Researcher: The target is the plasmid stabilization system protein from Desulfovibrionales.

Target sequence: MPRWTKPAQKDLQAQLEYIERENPDIVSRIATQIRKATESLDTFPQLGRDGTVEGTRELVIPKLPFICVYRIKDSHVEIIRFLHERMRMLK

Starting minibinder: MFSMEEFFEQYAEGLIEFFKNKGVLKEEEEGLLSKEELVELFRDAYENLGDISSEEAAEKFVEEFYKRFPDFKPSSEDLKAFFYTFVRVIQ

Computed backbone of the complex, before any changes:
Amino acid sequence: MPRWTKPAQKDLQAQLEYIERENPDIVSRIATQIRKATESLDTFPQLGRDGTVEGTRELVIPKLPFICVYRIKDSHVEIIRFLHERMRMLK
Amino acid sequence: MFSMEEFFEQYAEGLIEFFKNKGVLKEEEEGLLSKEELVELFRDAYENLGDISSEEAAEKFVEEFYKRFPDFKPSSEDLKAFFYTFVRVIQ
């Protein structure tokens, strides 16, 4: 399981709460999709592209407008932010 | 919302990076792979998943990979493991 920093946990919670308010019937399915996508990083940490911030990588979540920002630390992945695609920093 | 093409690009680039980091794709061999052809490979596999089992799709993915890249033959086990990550996320 990848490790989520406190900021990343708060990011995810905020997105799931927004989804629950707008579409309460789908929030569990979306949470499961995010878990499945991010668990791939345990086996294939290089799956995401190079992030906009040096030393980070970004994983696109399929069929959802979310990006998981992470870094590779020794033998584990650390998810440091969880962003809506509109919130991604562009250079 | 991210398009399916962006998702295929993520997996195509991710597979190239996986082989580079594992040491099975050497710097002089990078020209043996094409991101564009890998995108086609993942797109074709996605389109067939409704019609065949995940195991059959993995076998076909490996066969099509070796056909497209006859001069670079990573292990079928690594190809399948990566492919199953793709399947798990899009199912």

Modeller: Every structure and effect on binding here is a computed prediction, not a measurement.

Researcher: The first round is V89M. In binder helix 4, V89 rests against target A37 and P62, with a backbone hydrogen bond to Q33. Does methionine hurt or help?

Modeller: It hurts predicted binding, and the binder can no longer be placed reliably. The longer side chain probably overfills a spot that suits compact valine. The starting design remains the running best.

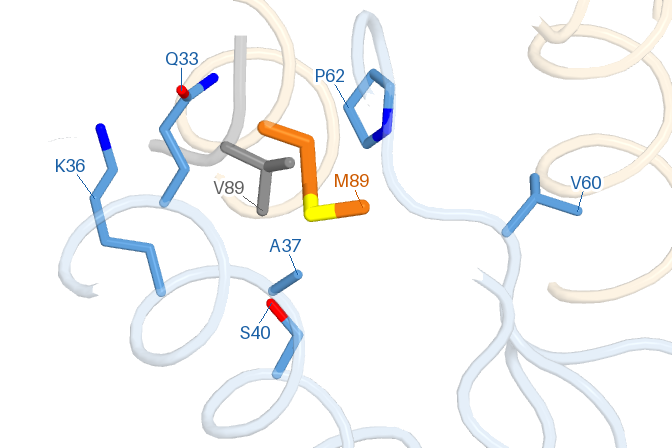
V89M is shown near target Q33, A37 and P62, with the old side chain gray, the new one orange and target residues blue. Dashes in these pictures mark polar contacts in a single prediction; some don't hold up in repeat predictions, and the text doesn't count them.

Researcher: The binder's terminal Q91 only grazes target K36. Would Q91W be a gain or a loss?

Modeller: A predicted loss, with no dependable binding arrangement. Tryptophan may find nowhere to bury its large ring, though so faint an original contact explains little.

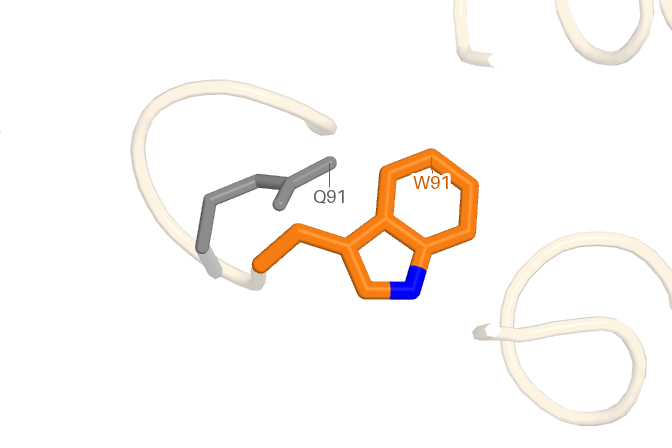
Q91W is shown with no target residue close enough to draw.

Researcher: F2, in the binder's opening loop, lies against target V60, P65, F66, I67 and E85. Does F2Y improve complementarity?

Modeller: No, predicted binding is about the same. Tyrosine keeps those neighbours and adds a backbone hydrogen bond with target K63. The ring common to both residues probably does the work, and F2 stays.

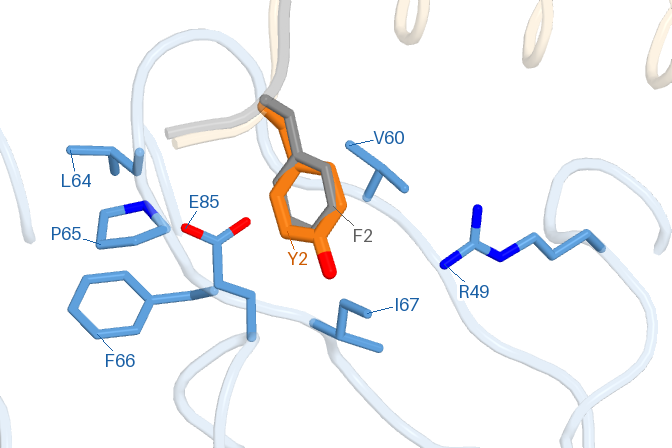
F2Y is shown among target V60, P65, F66, I67 and E85.

Researcher: I90, in binder helix 4, brushes target K63. Is the I90A variant a weaker or stronger partner?

Modeller: Stronger, the prediction suggests, so it becomes the running best. A90 makes a backbone hydrogen bond to target K63, and binder V89 picks up target K36. Binder F2, M4 and Q10 lose contact with target F66, K63 and L59, respectively. Trimming a little-used side chain to helix-friendly alanine may let the backbone settle closer.

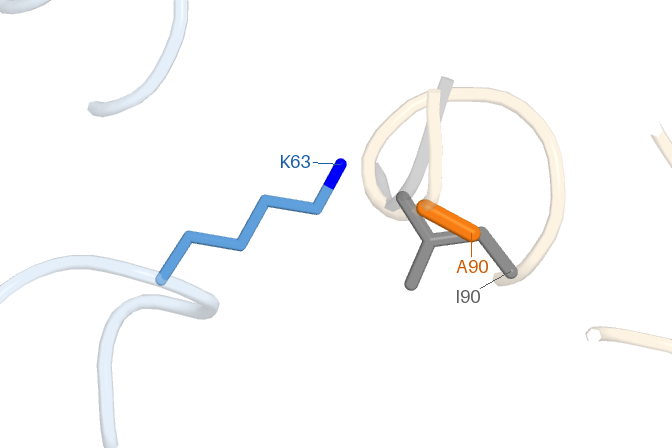
I90A is shown beside target K63.

Researcher: Binder V89 now touches target K36, A37 and P62, and still bonds to Q33. Does V89Q make it bind better?

Modeller: No, it is predicted to bind far worse, and its placement becomes uncertain. Glutamine is longer than valine, as methionine is, and it may also bury a polar amide without a hydrogen-bonding partner.

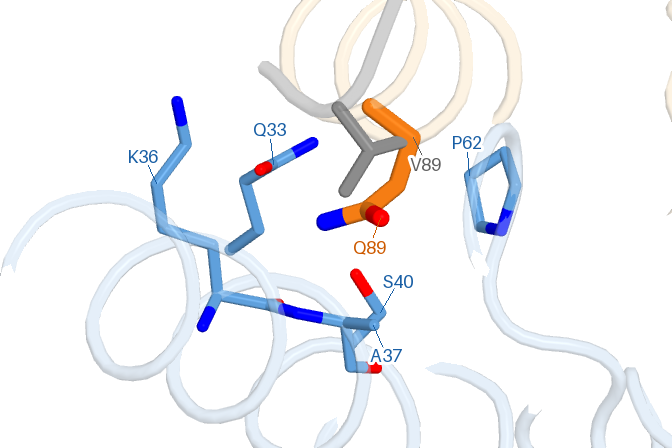
V89Q is shown with target Q33, K36, A37, S40 and P62.

Researcher: N21, in binder helix 1, sits against target Q46. How is binding affected by N21D?

Modeller: Negatively, in the prediction, so N21 stays. Aspartate still touches target Q46, and binder R88 gains a backbone hydrogen bond to target K36. Those contacts don't explain the decline, but shielding a charged group from water may cost more than shielding a neutral amide.

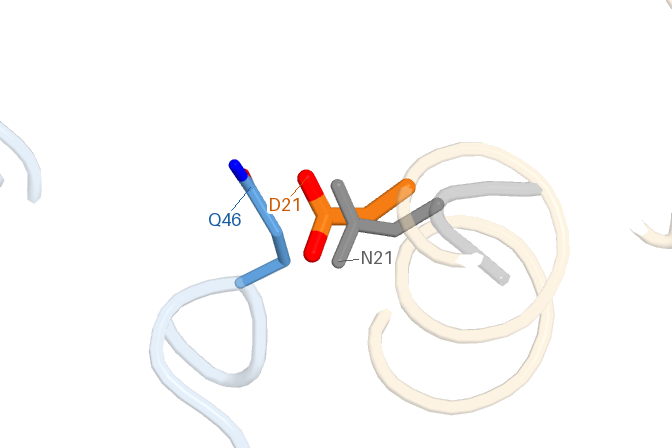
N21D is shown next to target Q46.

Researcher: Q10, also in binder helix 1, touches target V60 and hydrogen-bonds to its backbone. Tell me whether Q10H hurts or helps.

Modeller: It hurts predicted binding badly, leaving no trustworthy placement. Glutamine's flexible amide suits the backbone of a target strand, and a shorter, stiffer histidine probably cannot reproduce that geometry.

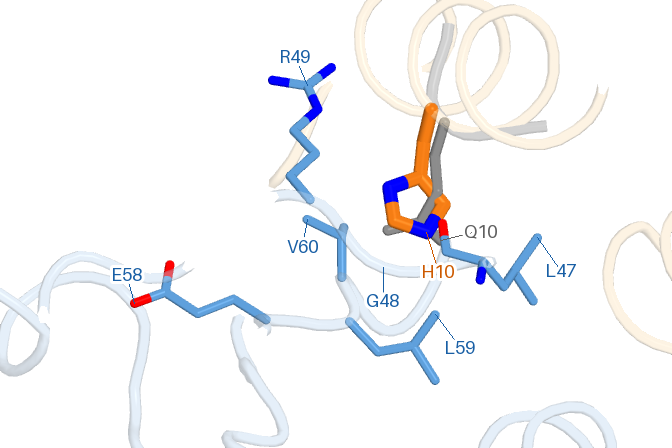
Q10H is shown near target L47, E58, L59 and V60.

Researcher: M1, at the binder's tip, lies on target L64 and P65, with a backbone hydrogen bond to E85. Would M1R be a gain or a loss?

Modeller: A loss, as modelled. Arginine merely skims target E85, despite their opposite charges. Elsewhere, binder E6 gains a salt bridge with target R88, binder Q10 meets target L47, and the backbone of the binder's own R88 bonds to target K36. Binder N21 and V89 lose target Q46 and K36, respectively. The additions apparently fail to repay the losses, which include methionine's nonpolar fit against the target loop.

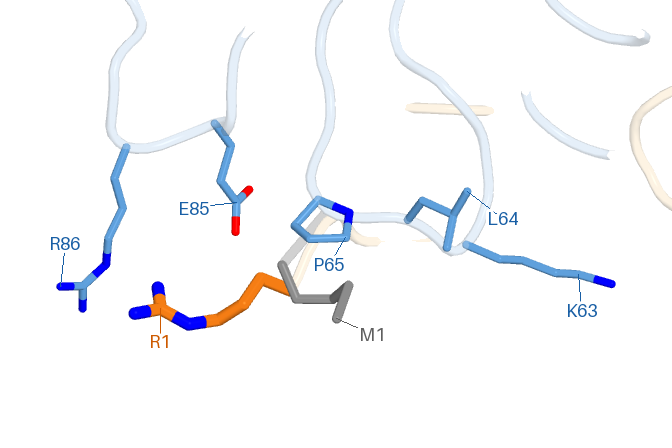
M1R is shown with target K63, L64, P65, E85 and R86.

Researcher: Y11, in binder helix 1, leans on target L47. Does Y11Q improve the fit at the interface?

Modeller: Yes, predicted binding improves, and Y11Q joins I90A in the running best. Q11 hardly reaches target L47, but binder F2 gains backbone-to-backbone hydrogen bonds with target K63 and L64 and regains F66. Binder Q10 and V89 stop packing against target V60 and K36, respectively, and binder A90 loses its bond to target K63. Removing the ring may let the opening loop seat better.

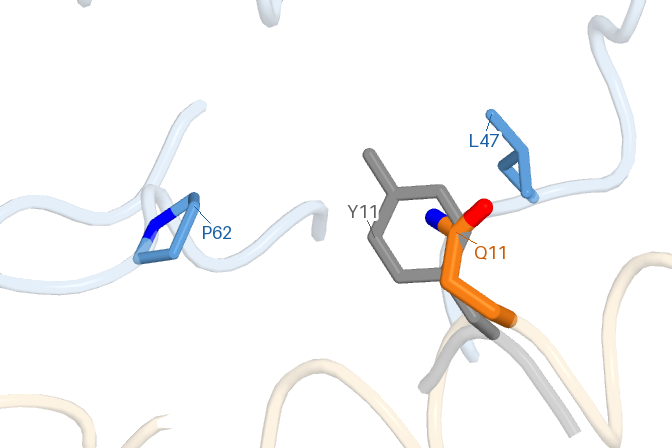
Y11Q is shown beside target L47 and P62.

Researcher: On this new background, binder V89 contacts target A37 and P62 and bonds to Q33. Is the V89Q variant a weaker or stronger partner here?

Modeller: Far weaker, by prediction, again without a reliable placement. The same result on both backgrounds suggests a local need for a compact, nonpolar side chain.

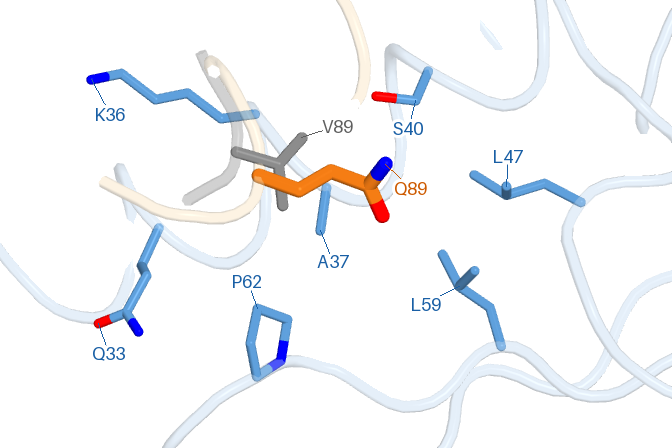
V89Q is shown among target Q33, A37, S40, L47, L59 and P62.

Researcher: K26 sits in a binder loop and has no lasting contact with the target. Does K26P make it bind better?

Modeller: Yes, predicted binding goes up, and the substitution is carried forward. Proline has no lasting target contact either, so contacts don't explain the gain. Its restricted backbone might steady the loop.

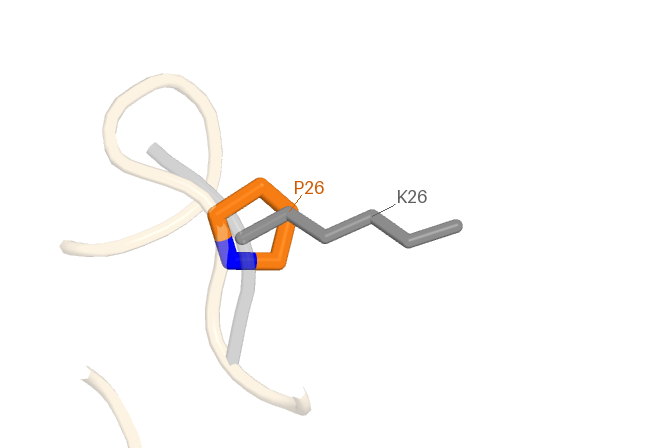
K26P is shown with no target residue near enough to draw.

Researcher: E17, in binder helix 1, rests against target Q46. How does E17N affect binding?

Modeller: Positively, as computed, and it enters the running best. Asparagine keeps the contact and adds a hydrogen bond to the backbone of target Q46. Its shorter, neutral side chain can donate hydrogen bonds as well as accept them, which plausibly suits this loop better.

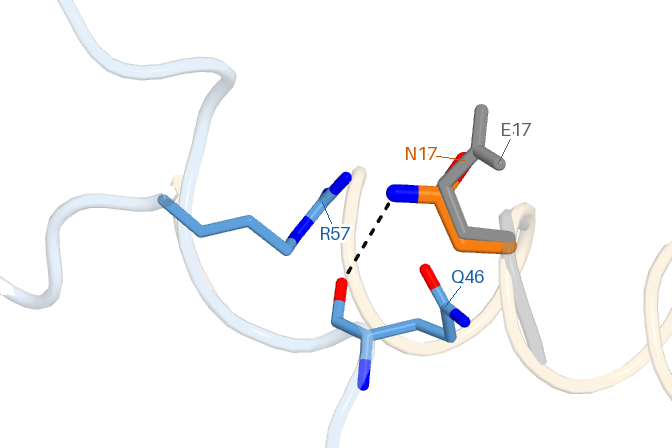
E17N is shown with target Q46 and R57.

Researcher: F82, in binder helix 4, nestles against target F44 and L47. Does F82W hurt or help?

Modeller: It hurts predicted binding greatly, although tryptophan keeps both neighbours. Binder Q10 and A81 gain contacts with target G48 and F44, respectively, but binder E13 comes near the like-charged target D50. The hydrogen bonds from binder N17 to target Q46 and binder R88 to target K36 disappear, as does binder T85's contact with target S40. The larger ring probably nudges the interface out of alignment, and F82 stays.

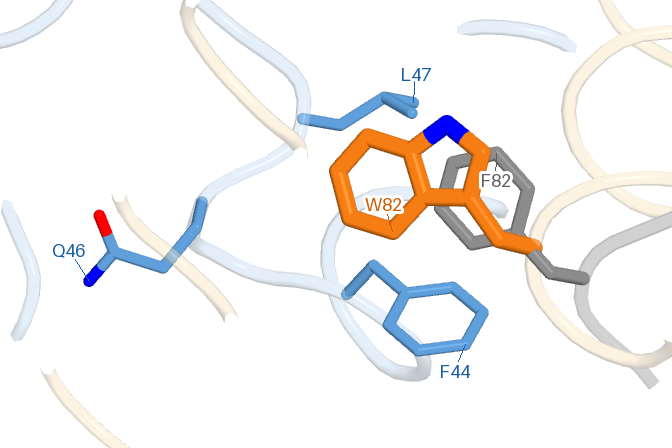
F82W is shown against target F44, Q46 and L47.

Researcher: The binder's Y46, in helix 2, just brushes target K63. Would Y46H be a gain or a loss?

Modeller: Neither, with predicted binding about the same. Histidine makes no persistent target contact, which suggests a peripheral position. The running best keeps Y46.

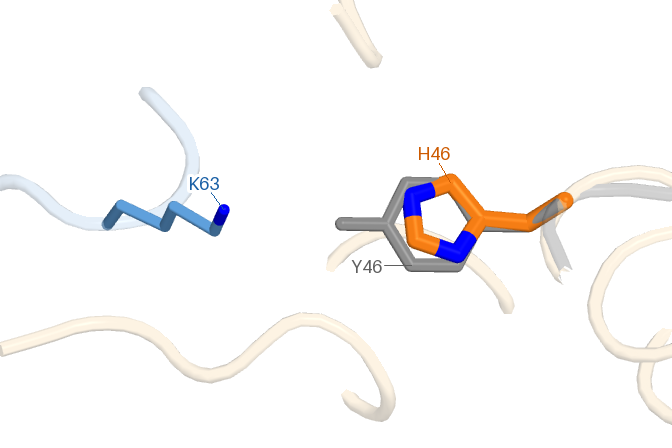
Y46H is shown near target K63.

Researcher: Binder Q11 has only a glancing contact with target L47. Does Q11H improve complementarity?

Modeller: No, predicted binding worsens. Binder H11 and Q10 both settle against target L47, while binder T85 loses target S40. Tyrosine and histidine each touch that leucine more than glutamine does, yet fare worse, so a ring here may interfere with seating elsewhere.

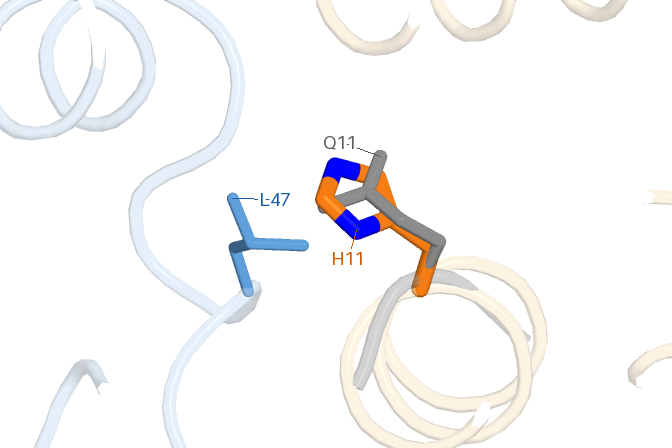
Q11H is shown beside target L47.

Researcher: Binder Q91 still only grazes target K36. Is the Q91Y variant a weaker or stronger partner?

Modeller: Weaker, it appears from the prediction, even though Y91 makes a backbone hydrogen bond to target K36. That contact doesn't account for the drop. Together with Q91W, it suggests that large aromatics suit this chain end poorly.

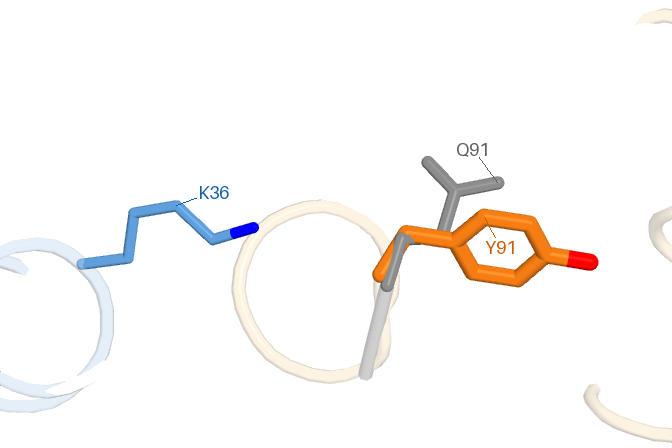
Q91Y is shown next to target K36.

Researcher: Which design is best overall?

Modeller: The one carrying I90A+Y11Q+K26P+E17N. It is predicted to bind far better than the start, and its interface is modelled with confidence.

Final sequence: MFSMEEFFEQQAEGLINFFKNKGVLPEEEEGLLSKEELVELFRDAYENLGDISSEEAAEKFVEEFYKRFPDFKPSSEDLKAFFYTFVRVAQ

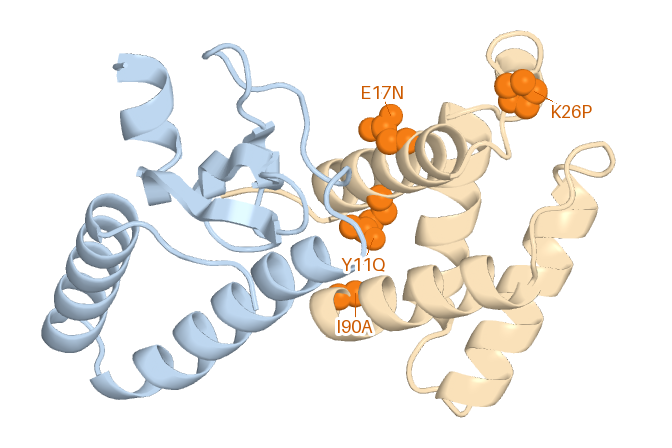
The whole final complex is shown with the target pale blue, the binder pale orange and the side chains of I90A+Y11Q+K26P+E17N as orange spheres.

Researcher: So what does this target want from a binder?

Modeller: The predictions favor nonpolar side chains of the right size. On the binder, that means compact V89 against target A37 and P62, F82 against target F44 and L47, and M1 along target K63 to P65. At binder position 2, either phenylalanine or tyrosine suits the patch around target V60, P65 and I67. Binder M4, F7, F18, T85 and R88 also line the interface, the last forming a salt bridge with target E39, but no substitution tests them.

They also favor neutral amides along binder helix 1: Q10 and N17 bonding to the backbones of target V60 and Q46, N21 beside target Q46, and Q11 in light contact with target L47. Small alanine is preferred at binder position 90, and proline in the loop at 26.

On the binder, they argue against longer side chains at 89, tryptophan at 82, histidine at 10, rings at 11 and 91, arginine at 1 and aspartate at 21. Extra contacts alone are a poor guide, since several substitutions add them while predicted binding falls.